Fitting an antibody Fv to a Nif11-like leader peptide

This site asks one antibody to satisfy several kinds of chemistry at once. One helix mixes lysines with nonpolar side chains, a second helical stretch offers small serines and alanines, and the tail runs from charged residues into a greasy end. A binder has to cover the nonpolar patches without burying polar groups that lack a partner.

The target is a Nif11-like leader peptide family natural product from Eubacteriales, possibly one domain of it: MATKEETKKIALKAIEDDAFRAELEKDPAKAASSIGITLSAEDVEAIKNQVESAKSAGSRESKSIFFI

The starting Fv is: VH: QVQLQESGPGLVKPSETLSLTCTVSGFSASDSYISWIRQPPGKGLEWIGYINKIDIPMFHSPLKSRVTISVDTSKNQFSLKLSSVTAADTAVYYCAKIVVHRVGGGLLVPSMDYWGQGTLVTVSS VL: DIQMTQSPSSLSASVGDRVTITCRASENISIYLAWYQQKQGKAPKLLLYAIDNLADGVPSRFSGSGSGTDYTLTISSLQPEDFATYFCQHHGFLSATFGQGTKLEIK

The predicted pose of the binder on its target:
């Protein structure tokens, strides 16, 4: 399971880096691995749900993954 | 039964750090978004910032370099520090609970549903 | 940061009047628009969130509309207790901005 600190690192990177955010949407495990975080299958599913929630918050707010 | 209460010194000297606490009850600090807002006497509301559930702060850009927001979940307390204050920082300071509403189409929208009573901080020599 | 501009800055109206206050955002803010009422000496109170959703306990004479950059708060029949200052707000997950306020005086 991803820790709170790992989740925070992913969230902050997703705010500042459009390419990372796009990769997180497409392949969460690969994106997290690029910043040194190994995700479980459960973590990958949780991130997919967070990405979907951020997309439903609208395009302006799509950077807010894990704020929802 | 949601309650928020601001506390801290009412007078701060120029160049020093303004420090305030928001004590909350009727909800858990660990599950909540708390925002800080200020209002200079006779003027409008200015958002300062908030801290989210995973301890990521978001700040009003002009204040960002001087603001620290933190939470102590064991005490149900949120803290605001504003460094290097001047007379322009004299204001009533509020904390408010952000509620995330689900609306049509499954969209999530925040608003500031509950406010503390406010505390006046005066910056004066 | 998003700028929010309200108009008018103040107005006077009579009990029973229909009152309209407008708010313009510096860019498209979609549904991320709220309205607050503040009576003198008190904290703001949420009136509407997500453009047109009434907060709990807010009378139905308050309504909201708008999209994109232009938003409106309407009071359909002004009451004596509506004397207050009104603020629009953009509120997203990454930032929030209040308008400068509209002071409503009752004649």
């Amino acid at each position: 399971m991803a820790t709170k600190e790992e989740t925070k690192k992913i969230a902050l990177k997703a705010i500042e880096d459009d390419a990372f955010r796009a990769e997180l949407e497409k392949d969460p495990a690969k994106a997290a691995s690029s910043i040194g975080i190994t995700l479980s299958a459960e973590d990958v599913e949780a991130i997919k749900n967070q990405v979907e929630s951020a997309k439903s918050a609208g395009s302006r707010e799509s950077k807010s993954i894990f704020f929802i | 039964q949601v309650q928020l209460q601001e506390s801290g010194p009412g007078l701060v000297k120029p160049s020093e750090t303004l420090s305030l606490t928001c004590t909350v009850s009727g909800f858990s600090a660990s599950d909540s978004y708390i925002s800080w807002i200020r209002q200079p006497p006779g003027k409008g509301l200015e958002w300062i910032g908030y801290i989210n559930k995973i301890d990521i702060p978001m700040f009003h850009s002009p204040l960002k370099s001087r603001v620290t927001i933190s939470v102590d979940t064991s005490k149900n307390q949120f803290s605001l520090k504003l460094s290097s204050v001047t007379a322009a920082d004299t204001a009533v300071y509020y904390c408010a609970k952000i509620v995330v509403h689900r609306v049509g189409g499954g969209l999530l929208v925040p608003s500031m549903d509950y406010w503390g009573q406010g505390t006046l901080v005066t910056v004066s020599s | 940061d998003i700028q929010m501009t309200q108009s008018p800055s103040s107005l006077s109206a009579s009990v029973g009047d229909r009152v309209t206050i407008t708010c313009r955002a510096s860019e498209n803010i979609s549904i991320y628009l709220a309205w607050y009422q503040q009576k003198q000496g008190k904290a703001p109170k949420l009136l509407l969130y997500a453009i047109d959703n009434l907060a709990d306990g807010v009378p139905s004479r308050f309504s909201g509309s708008g999209s994109g950059t232009d938003y409106t708060l309407t009071i359909s029949s002004l009451q004596p207790e509506d004397f207050a200052t009104y603020f629009c707000q953009h509120h997203g997950f990454l930032s929030a901005t209040f308008g400068q306020g509209t002071k409503l005086e009752i004649k």

Residues are numbered sequentially along each chain, not by an antibody scheme. All structures and outcomes here are model predictions, with no experiment behind them.

At the start, heavy-chain CDR-H2 lies against the target's first helix, where D55 forms a salt bridge with target K4. Heavy-chain Y33 and light-chain F93 and L94 gather around target F67. Each step applies several mutations to the template, the best design so far, so their individual effects are hard to separate.

Step 1, heavy-chain Y33→A/G104→P with light-chain L94→G, scores far above the starting design. Y33 gives up its hold on target F67, and L94 its contacts with target K63, S64 and F67. The pose shifts: the backbone of G94 hydrogen-bonds to target E61, heavy-chain S30 reaches target K4, and heavy-chain L107 meets target E52. Removing bulk may let the target settle differently, while P104, which makes no steady contact, could stiffen CDR-H3. This design becomes the template.

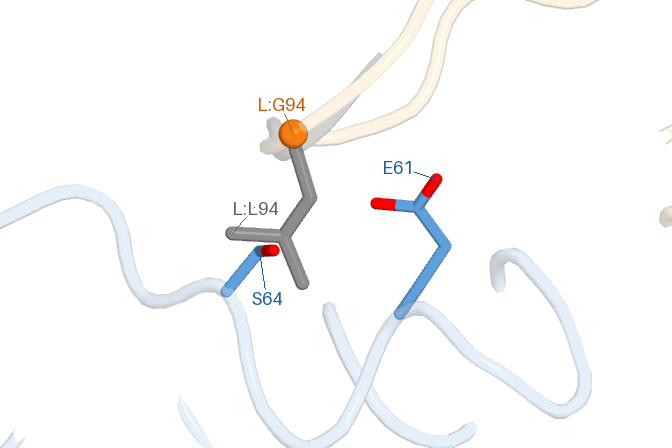
Light-chain L94→G near target E61 and S64, with the old binder laid onto the new pose, the old side chain gray, the new orange and target residues blue. In every panel, a dashed line is a polar contact in that particular model; the description keeps to bonds found in a majority of the models.

In step 2, heavy-chain S30→R/I54→K with light-chain S95→I falls far below the template. The model cannot place the complex reliably. In the template, S30 bonds to target K4 through its backbone, I54 rests against target K4, T7, K8 and F67, and S95 hydrogen-bonds to target E61. New positive charges near lysines may be repelled, and isoleucine cannot replace serine's hydroxyl.

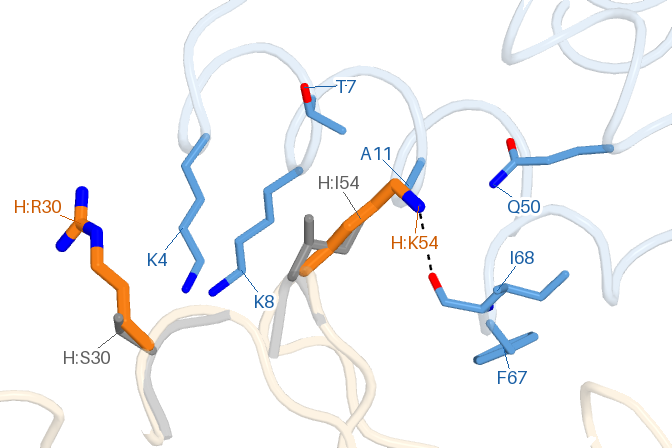
Heavy-chain I54→K/S30→R with target K4, T7, K8, A11, Q50, F67 and I68.

Step 3 combines heavy-chain I54→N/I56→L with light-chain Y32→W and underperforms badly in silico. N54 keeps only target T7, although L56 retains target K8 and L12 and adds F67. W32 loses the tyrosine's hydrogen bond to the target S53 backbone. Poorer nonpolar coverage and lost hydrogen bonding could both contribute.

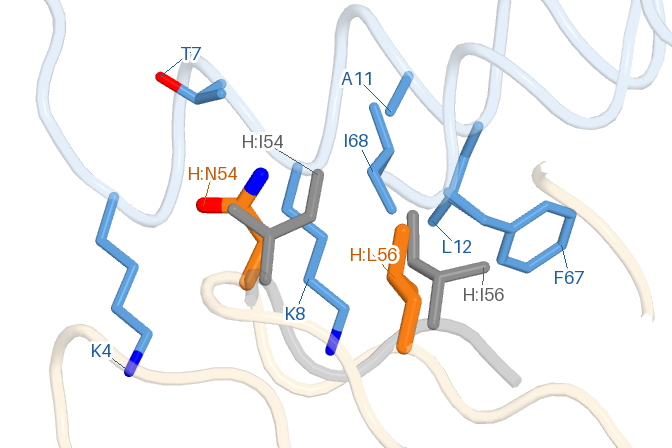
Heavy-chain I54→N/I56→L with target K4, T7, K8, A11, L12, F67 and I68.

Heavy-chain I54→E/L107→H with light-chain S95→Y, step 4, also scores far lower. No dependable pose emerges. Glutamate might seem suited to target K4 and K8, but lysine has a long hydrocarbon stem, which is probably what I54 exploits. The mutations also replace the leucine lying against target E52 and S53 and the serine bonded to target E61.

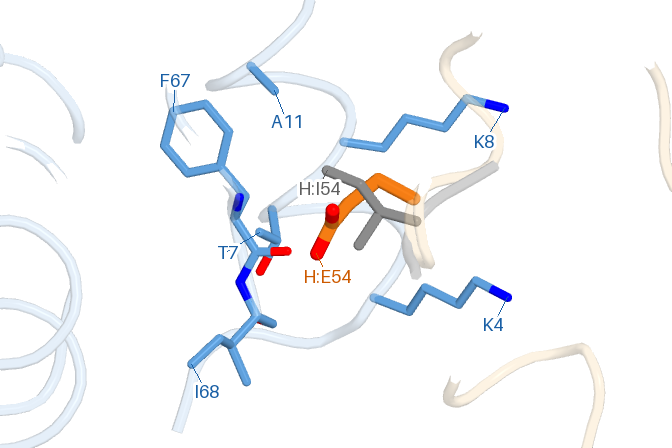
Heavy-chain I54→E, laid onto the template's pose, with target K4, T7, K8, A11, F67 and I68.

With heavy-chain Y50→M/I54→D and light-chain G92→R, step 5 lands far below the template. Its pose is uncertain, so only the old contacts offer clues. Y50 touches target F66, I54 covers part of the first helix, and G92 grazes target A57 and E61. Aspartate offers little nonpolar surface, and arginine may not fit where glycine sits.

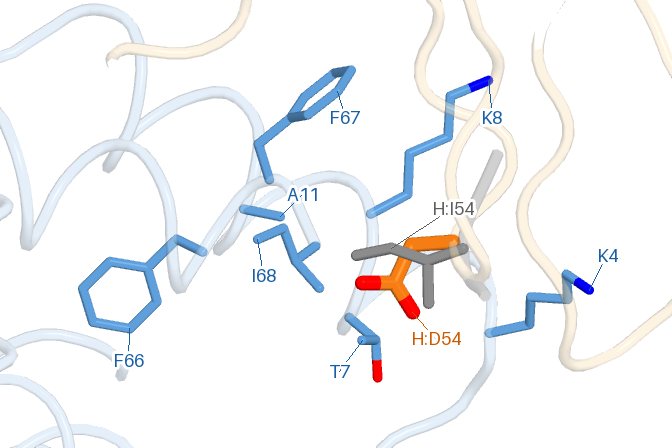
Heavy-chain I54→D with target K4, T7, K8, A11, F66, F67 and I68.

Step 6, heavy-chain V103→Q with light-chain Y32→F/F93→A, scores about level with the template. F32 keeps the ring contacts with target S53, S56 and A57 but loses the hydrogen bond. A93 leaves target S53 and A57 and reaches S64 and I68, its backbone bond moving from target E61 to S64. These new contacts may offset the losses. Heavy-chain position 103 stays off the target, and the template is unchanged.

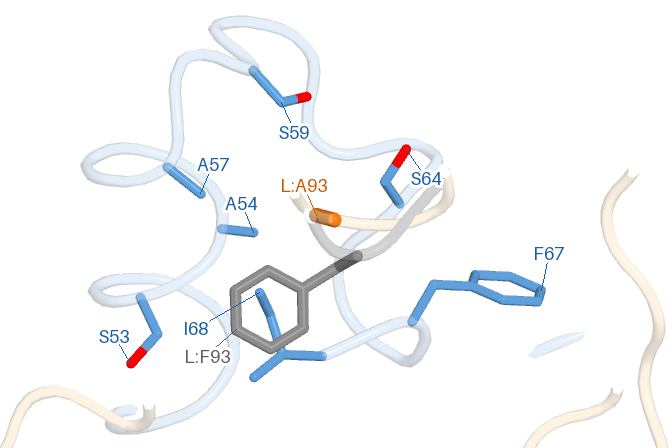
Light-chain F93→A with target S53, A54, A57, S59, S64, F67 and I68.

Light-chain H90→K/G92→N/G94→K in step 7 underperforms by a wide margin. K90 loses the histidine's hydrogen bond to the target A57 backbone, N92 makes no steady contact, and K94 merely brushes target E61, where glycine formed a backbone bond. CDR-L3 may depend more on its shape than on charges opposite to the glutamate.

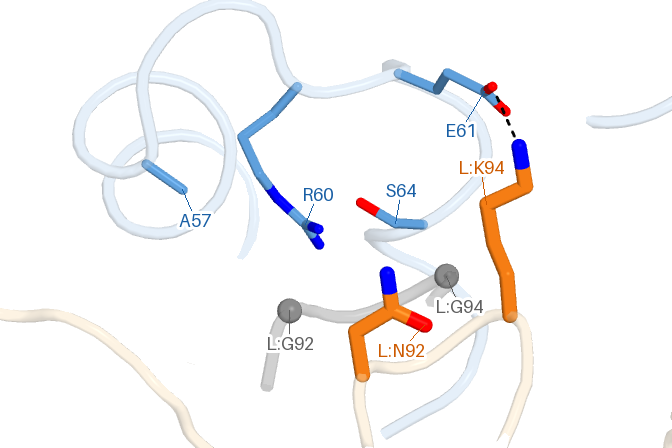
Light-chain G94→K/G92→N with target A57, R60, E61 and S64.

Step 8 brings heavy-chain Y50→F/K53→Y with light-chain Y32→H, and it outperforms the template in silico. Where K53 only skimmed the target, Y53 lies against target F67 and I68 and hydrogen-bonds to the I68 backbone, a plausible match of aromatic ring to greasy tail. H32 keeps the bond to the target S53 backbone and adds one to target S56, which light-chain S30 now also touches. F50 loses contact with target F66. All three mutations pass into the new template.

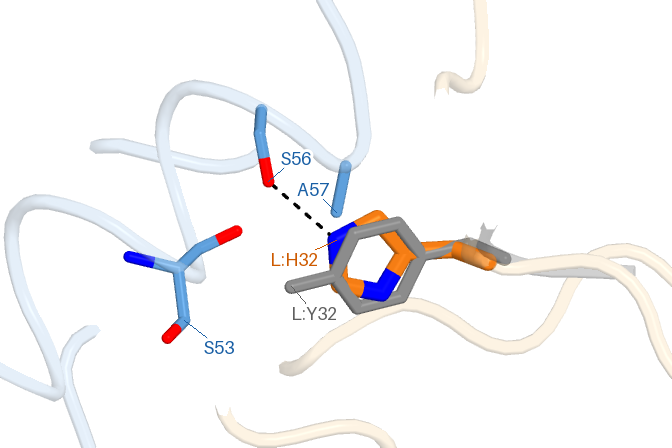
Light-chain Y32→H with target S53, S56 and A57.

In step 9, heavy-chain D55→R/L108→Y with light-chain S95→W scores far below this template. The model finds no trustworthy arrangement. Arginine reverses the charge that pairs with target K4. Larger rings may also crowd the places where L108 meets target N49, Q50 and S53 and where S95 meets target E61.

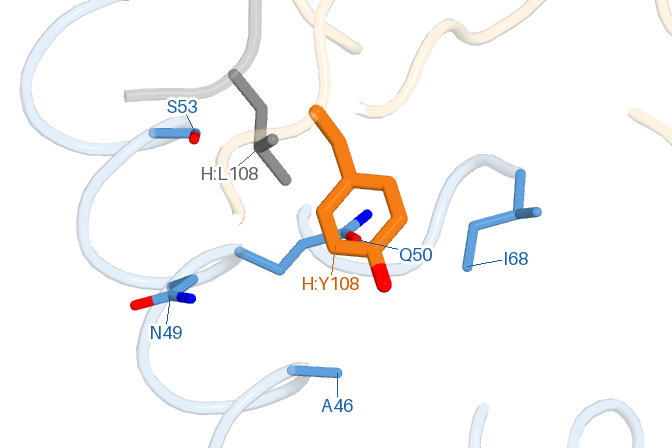
Heavy-chain L108→Y with target A46, N49, Q50, S53 and I68.

Heavy-chain I54→V/R102→K with light-chain H32→R makes step 10, which scores much lower. V54 still touches target T7 and K8, K102 grazes target N49 as arginine did, and R32 keeps the histidine's hydrogen bonds. These contacts do little to explain the drop. A possible clue lies in CDR-H3, where heavy-chain L107 loses target E52 and S53, and L108 loses N49.

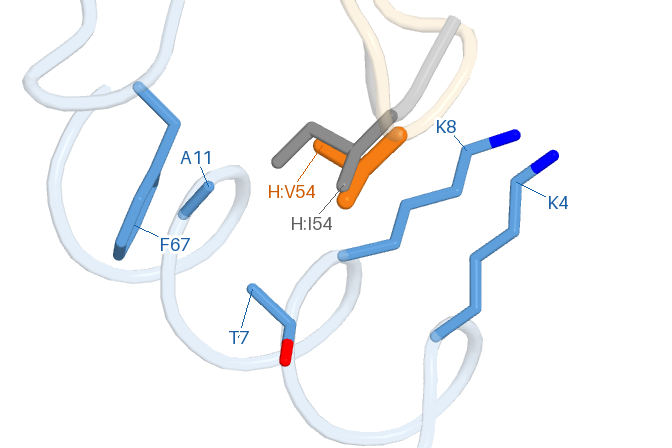
Heavy-chain I54→V with target K4, T7, K8, A11 and F67.

Step 11, heavy-chain F50→Y/Y53→K with light-chain F93→Y, scores below the template. The restored Y50 touches target F67, but K53 keeps only target I68, without the hydrogen bond. Y93 trades target A57 for I68. The result is consistent with a useful role for heavy-chain Y53, though the light-chain mutation could also be responsible.

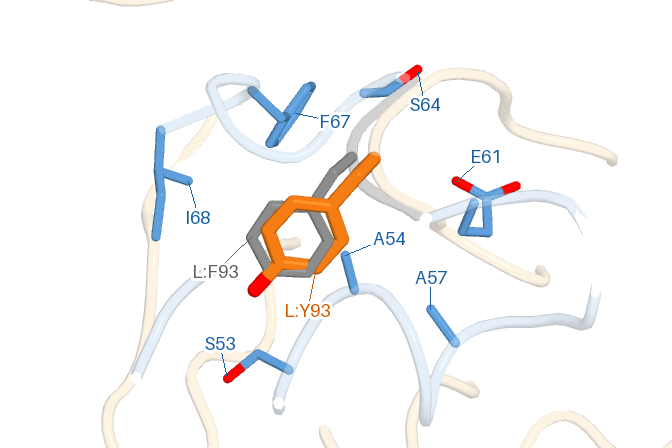
Light-chain F93→Y with target S53, A54, A57, E61, S64, F67 and I68.

For step 12, heavy-chain S30→E/Y53→I/I54→D gives a large drop in silico. The complex has no well-defined pose. Isoleucine lacks the ring and hydroxyl that Y53 presents to the target's tail, and aspartate replaces the nonpolar contact with target T7 and K8. Adding acids near the target's lysines apparently does not compensate.

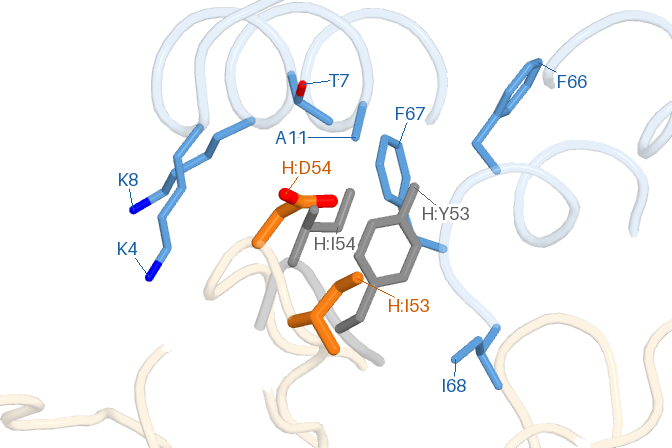
Heavy-chain I54→D/Y53→I with target K4, T7, K8, A11, F66, F67 and I68.

Step 13 changes light-chain F93→D/G94→Q/S95→K and scores far below the template. D93 and Q94 find hydrogen bonds to the target backbone at I65, F66 and K63, but the ring's contacts with target S53, A54 and A57 vanish. All three positions lose their bonds to target E61. New polar contacts along the tail seem a poor exchange for that network.

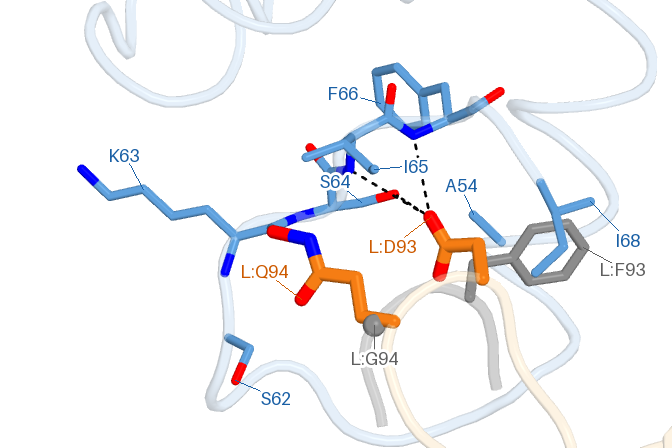
Light-chain F93→D/G94→Q with target A54, S62, K63, S64, I65, F66 and I68.

Light-chain S30→G/G92→V/F93→Y, step 14, underperforms heavily. G30 loses target S56, V92 presses against target A57 and R60, and Y93 leaves the helix for target F67 and I68. Light-chain H32 also loses its bond to target S53. Added bulk in CDR-L3 may be nudging the helix out of position.

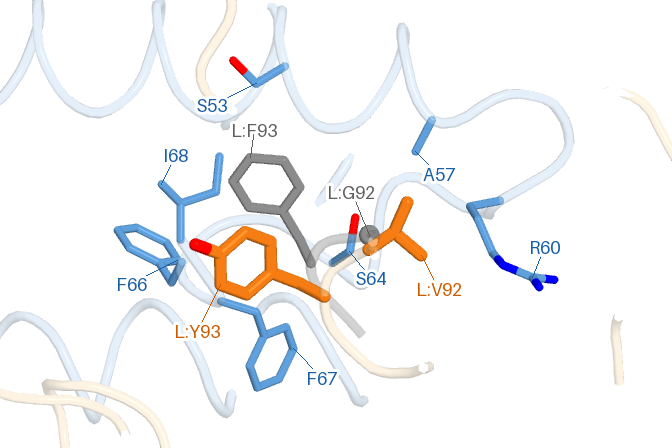
Light-chain F93→Y/G92→V with target S53, A57, R60, S64, F66, F67 and I68.

Step 15 pairs heavy-chain I54→Y with light-chain I29→T/G92→K, and it scores far lower. Its placement is unreliable. Tyrosine may be too large for the isoleucine's spot against target T7 and K8. I29 and G92 only skim the target around A57, so their replacements could act through loop shape or crowding.

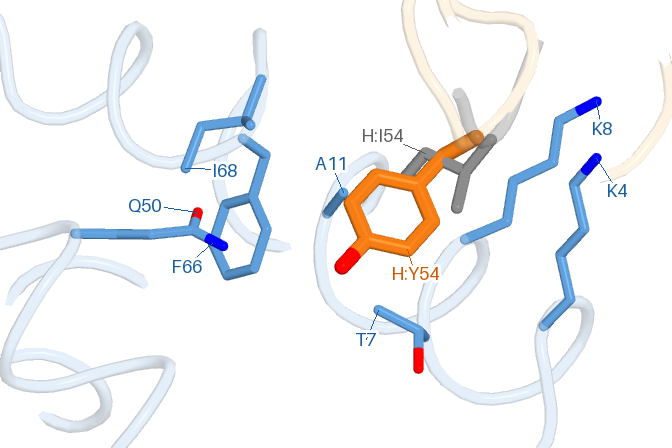
Heavy-chain I54→Y with target K4, T7, K8, A11, Q50, F66 and I68.

In step 16, heavy-chain I54→W with light-chain H32→I/F93→N ends up far below the template. The model settles on no convincing pose. Tryptophan puts still more bulk beside target T7 and K8, isoleucine cannot make the histidine's side-chain hydrogen bonds, and asparagine brings a polar group to target A54 and A57.

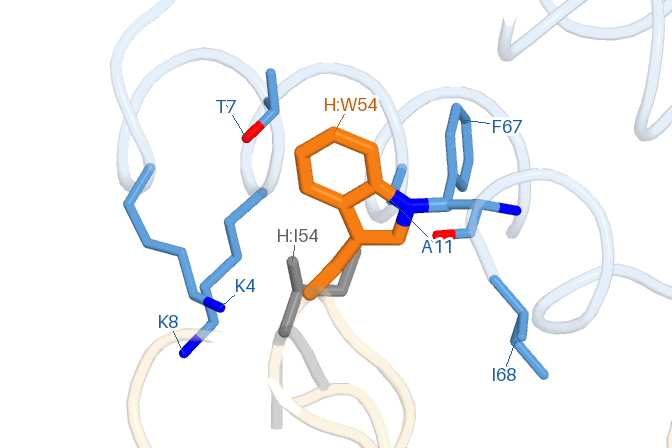
Heavy-chain I54→W with target K4, T7, K8, A11, F67 and I68.

With light-chain I29→M/G92→T/S95→R, step 17 underperforms sharply in silico. T92 hydrogen-bonds to target E61, and R95 forms a salt bridge with it, but R95 also sits near the like charge of target R60. M29 loses its slight contact, and light-chain E27 trades its bonds to target S59 for a salt bridge with R60. Repulsion and rearrangement may outweigh the new pairings.

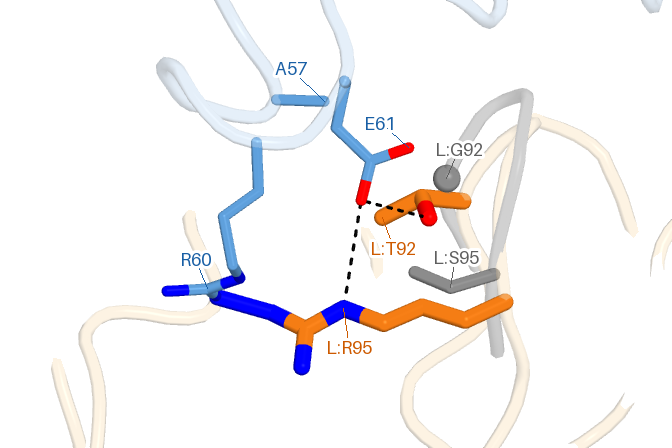
Light-chain G92→T/S95→R with target A57, R60 and E61.

Step 18, heavy-chain I56→A/L107→I with light-chain G92→L, scores far below the template. The predicted pose is doubtful. Alanine is probably too short to cover target K8 and L12 as I56 does. Isoleucine branches differently from the leucine against target E52 and S53, and L92 adds bulk near target A57.

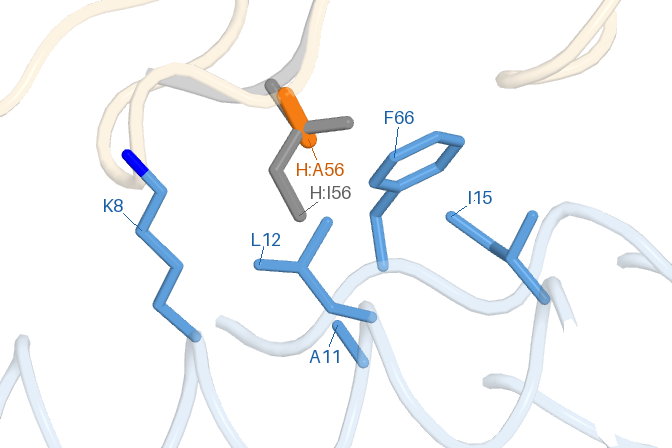
Heavy-chain I56→A, laid onto the template's pose, with target K8, A11, L12, I15 and F66.

The best design is the template from step 8, which scores far above the start and has a confidently predicted interface. It carries heavy-chain Y33→A/Y50→F/K53→Y/G104→P and light-chain Y32→H/L94→G.

Its sequence is: VH: QVQLQESGPGLVKPSETLSLTCTVSGFSASDSAISWIRQPPGKGLEWIGFINYIDIPMFHSPLKSRVTISVDTSKNQFSLKLSSVTAADTAVYYCAKIVVHRVPGGLLVPSMDYWGQGTLVTVSS VL: DIQMTQSPSSLSASVGDRVTITCRASENISIHLAWYQQKQGKAPKLLLYAIDNLADGVPSRFSGSGSGTDYTLTISSLQPEDFATYFCQHHGFGSATFGQGTKLEIK

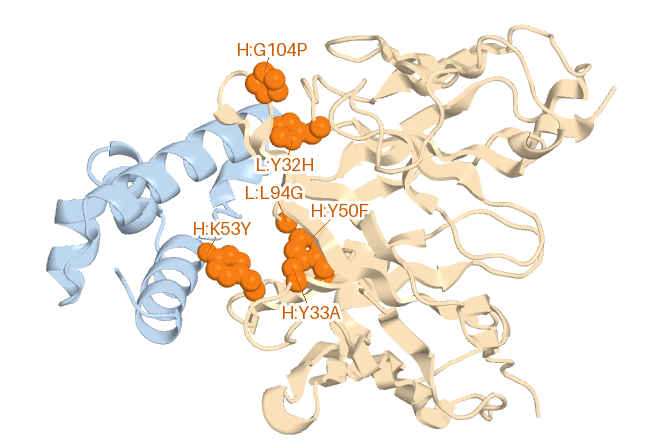
The whole final complex, with the target pale blue, the binder pale orange and side chains that differ from the start as orange spheres.

On the heavy chain, the predictions favor I54 and I56 against target T7, K8 and L12, with the acidic D55 paired to target K4. They favor a tyrosine at 53 for target F67 and I68, and leucines at 107 and 108 along target N49 to S53.

On the light chain, they favor a compact hydrogen-bonding ring, H32, at target S53 and S56, with E27 bonded to target S59 and H90 to the target A57 backbone. F93 covers target A54 and A57, although a design with alanine there holds level. Small residues at 92, 94 and 95 appear to let CDR-L3 close around target E61.

The predictions disfavor replacing heavy-chain I54, enlarging those small light-chain residues, and adding charges simply because an opposite charge is nearby. Since the mutations come in groups, these are recurring patterns rather than isolated effects. This target seems to want well-fitted nonpolar side chains, supported by short-range hydrogen bonds and room for its backbone.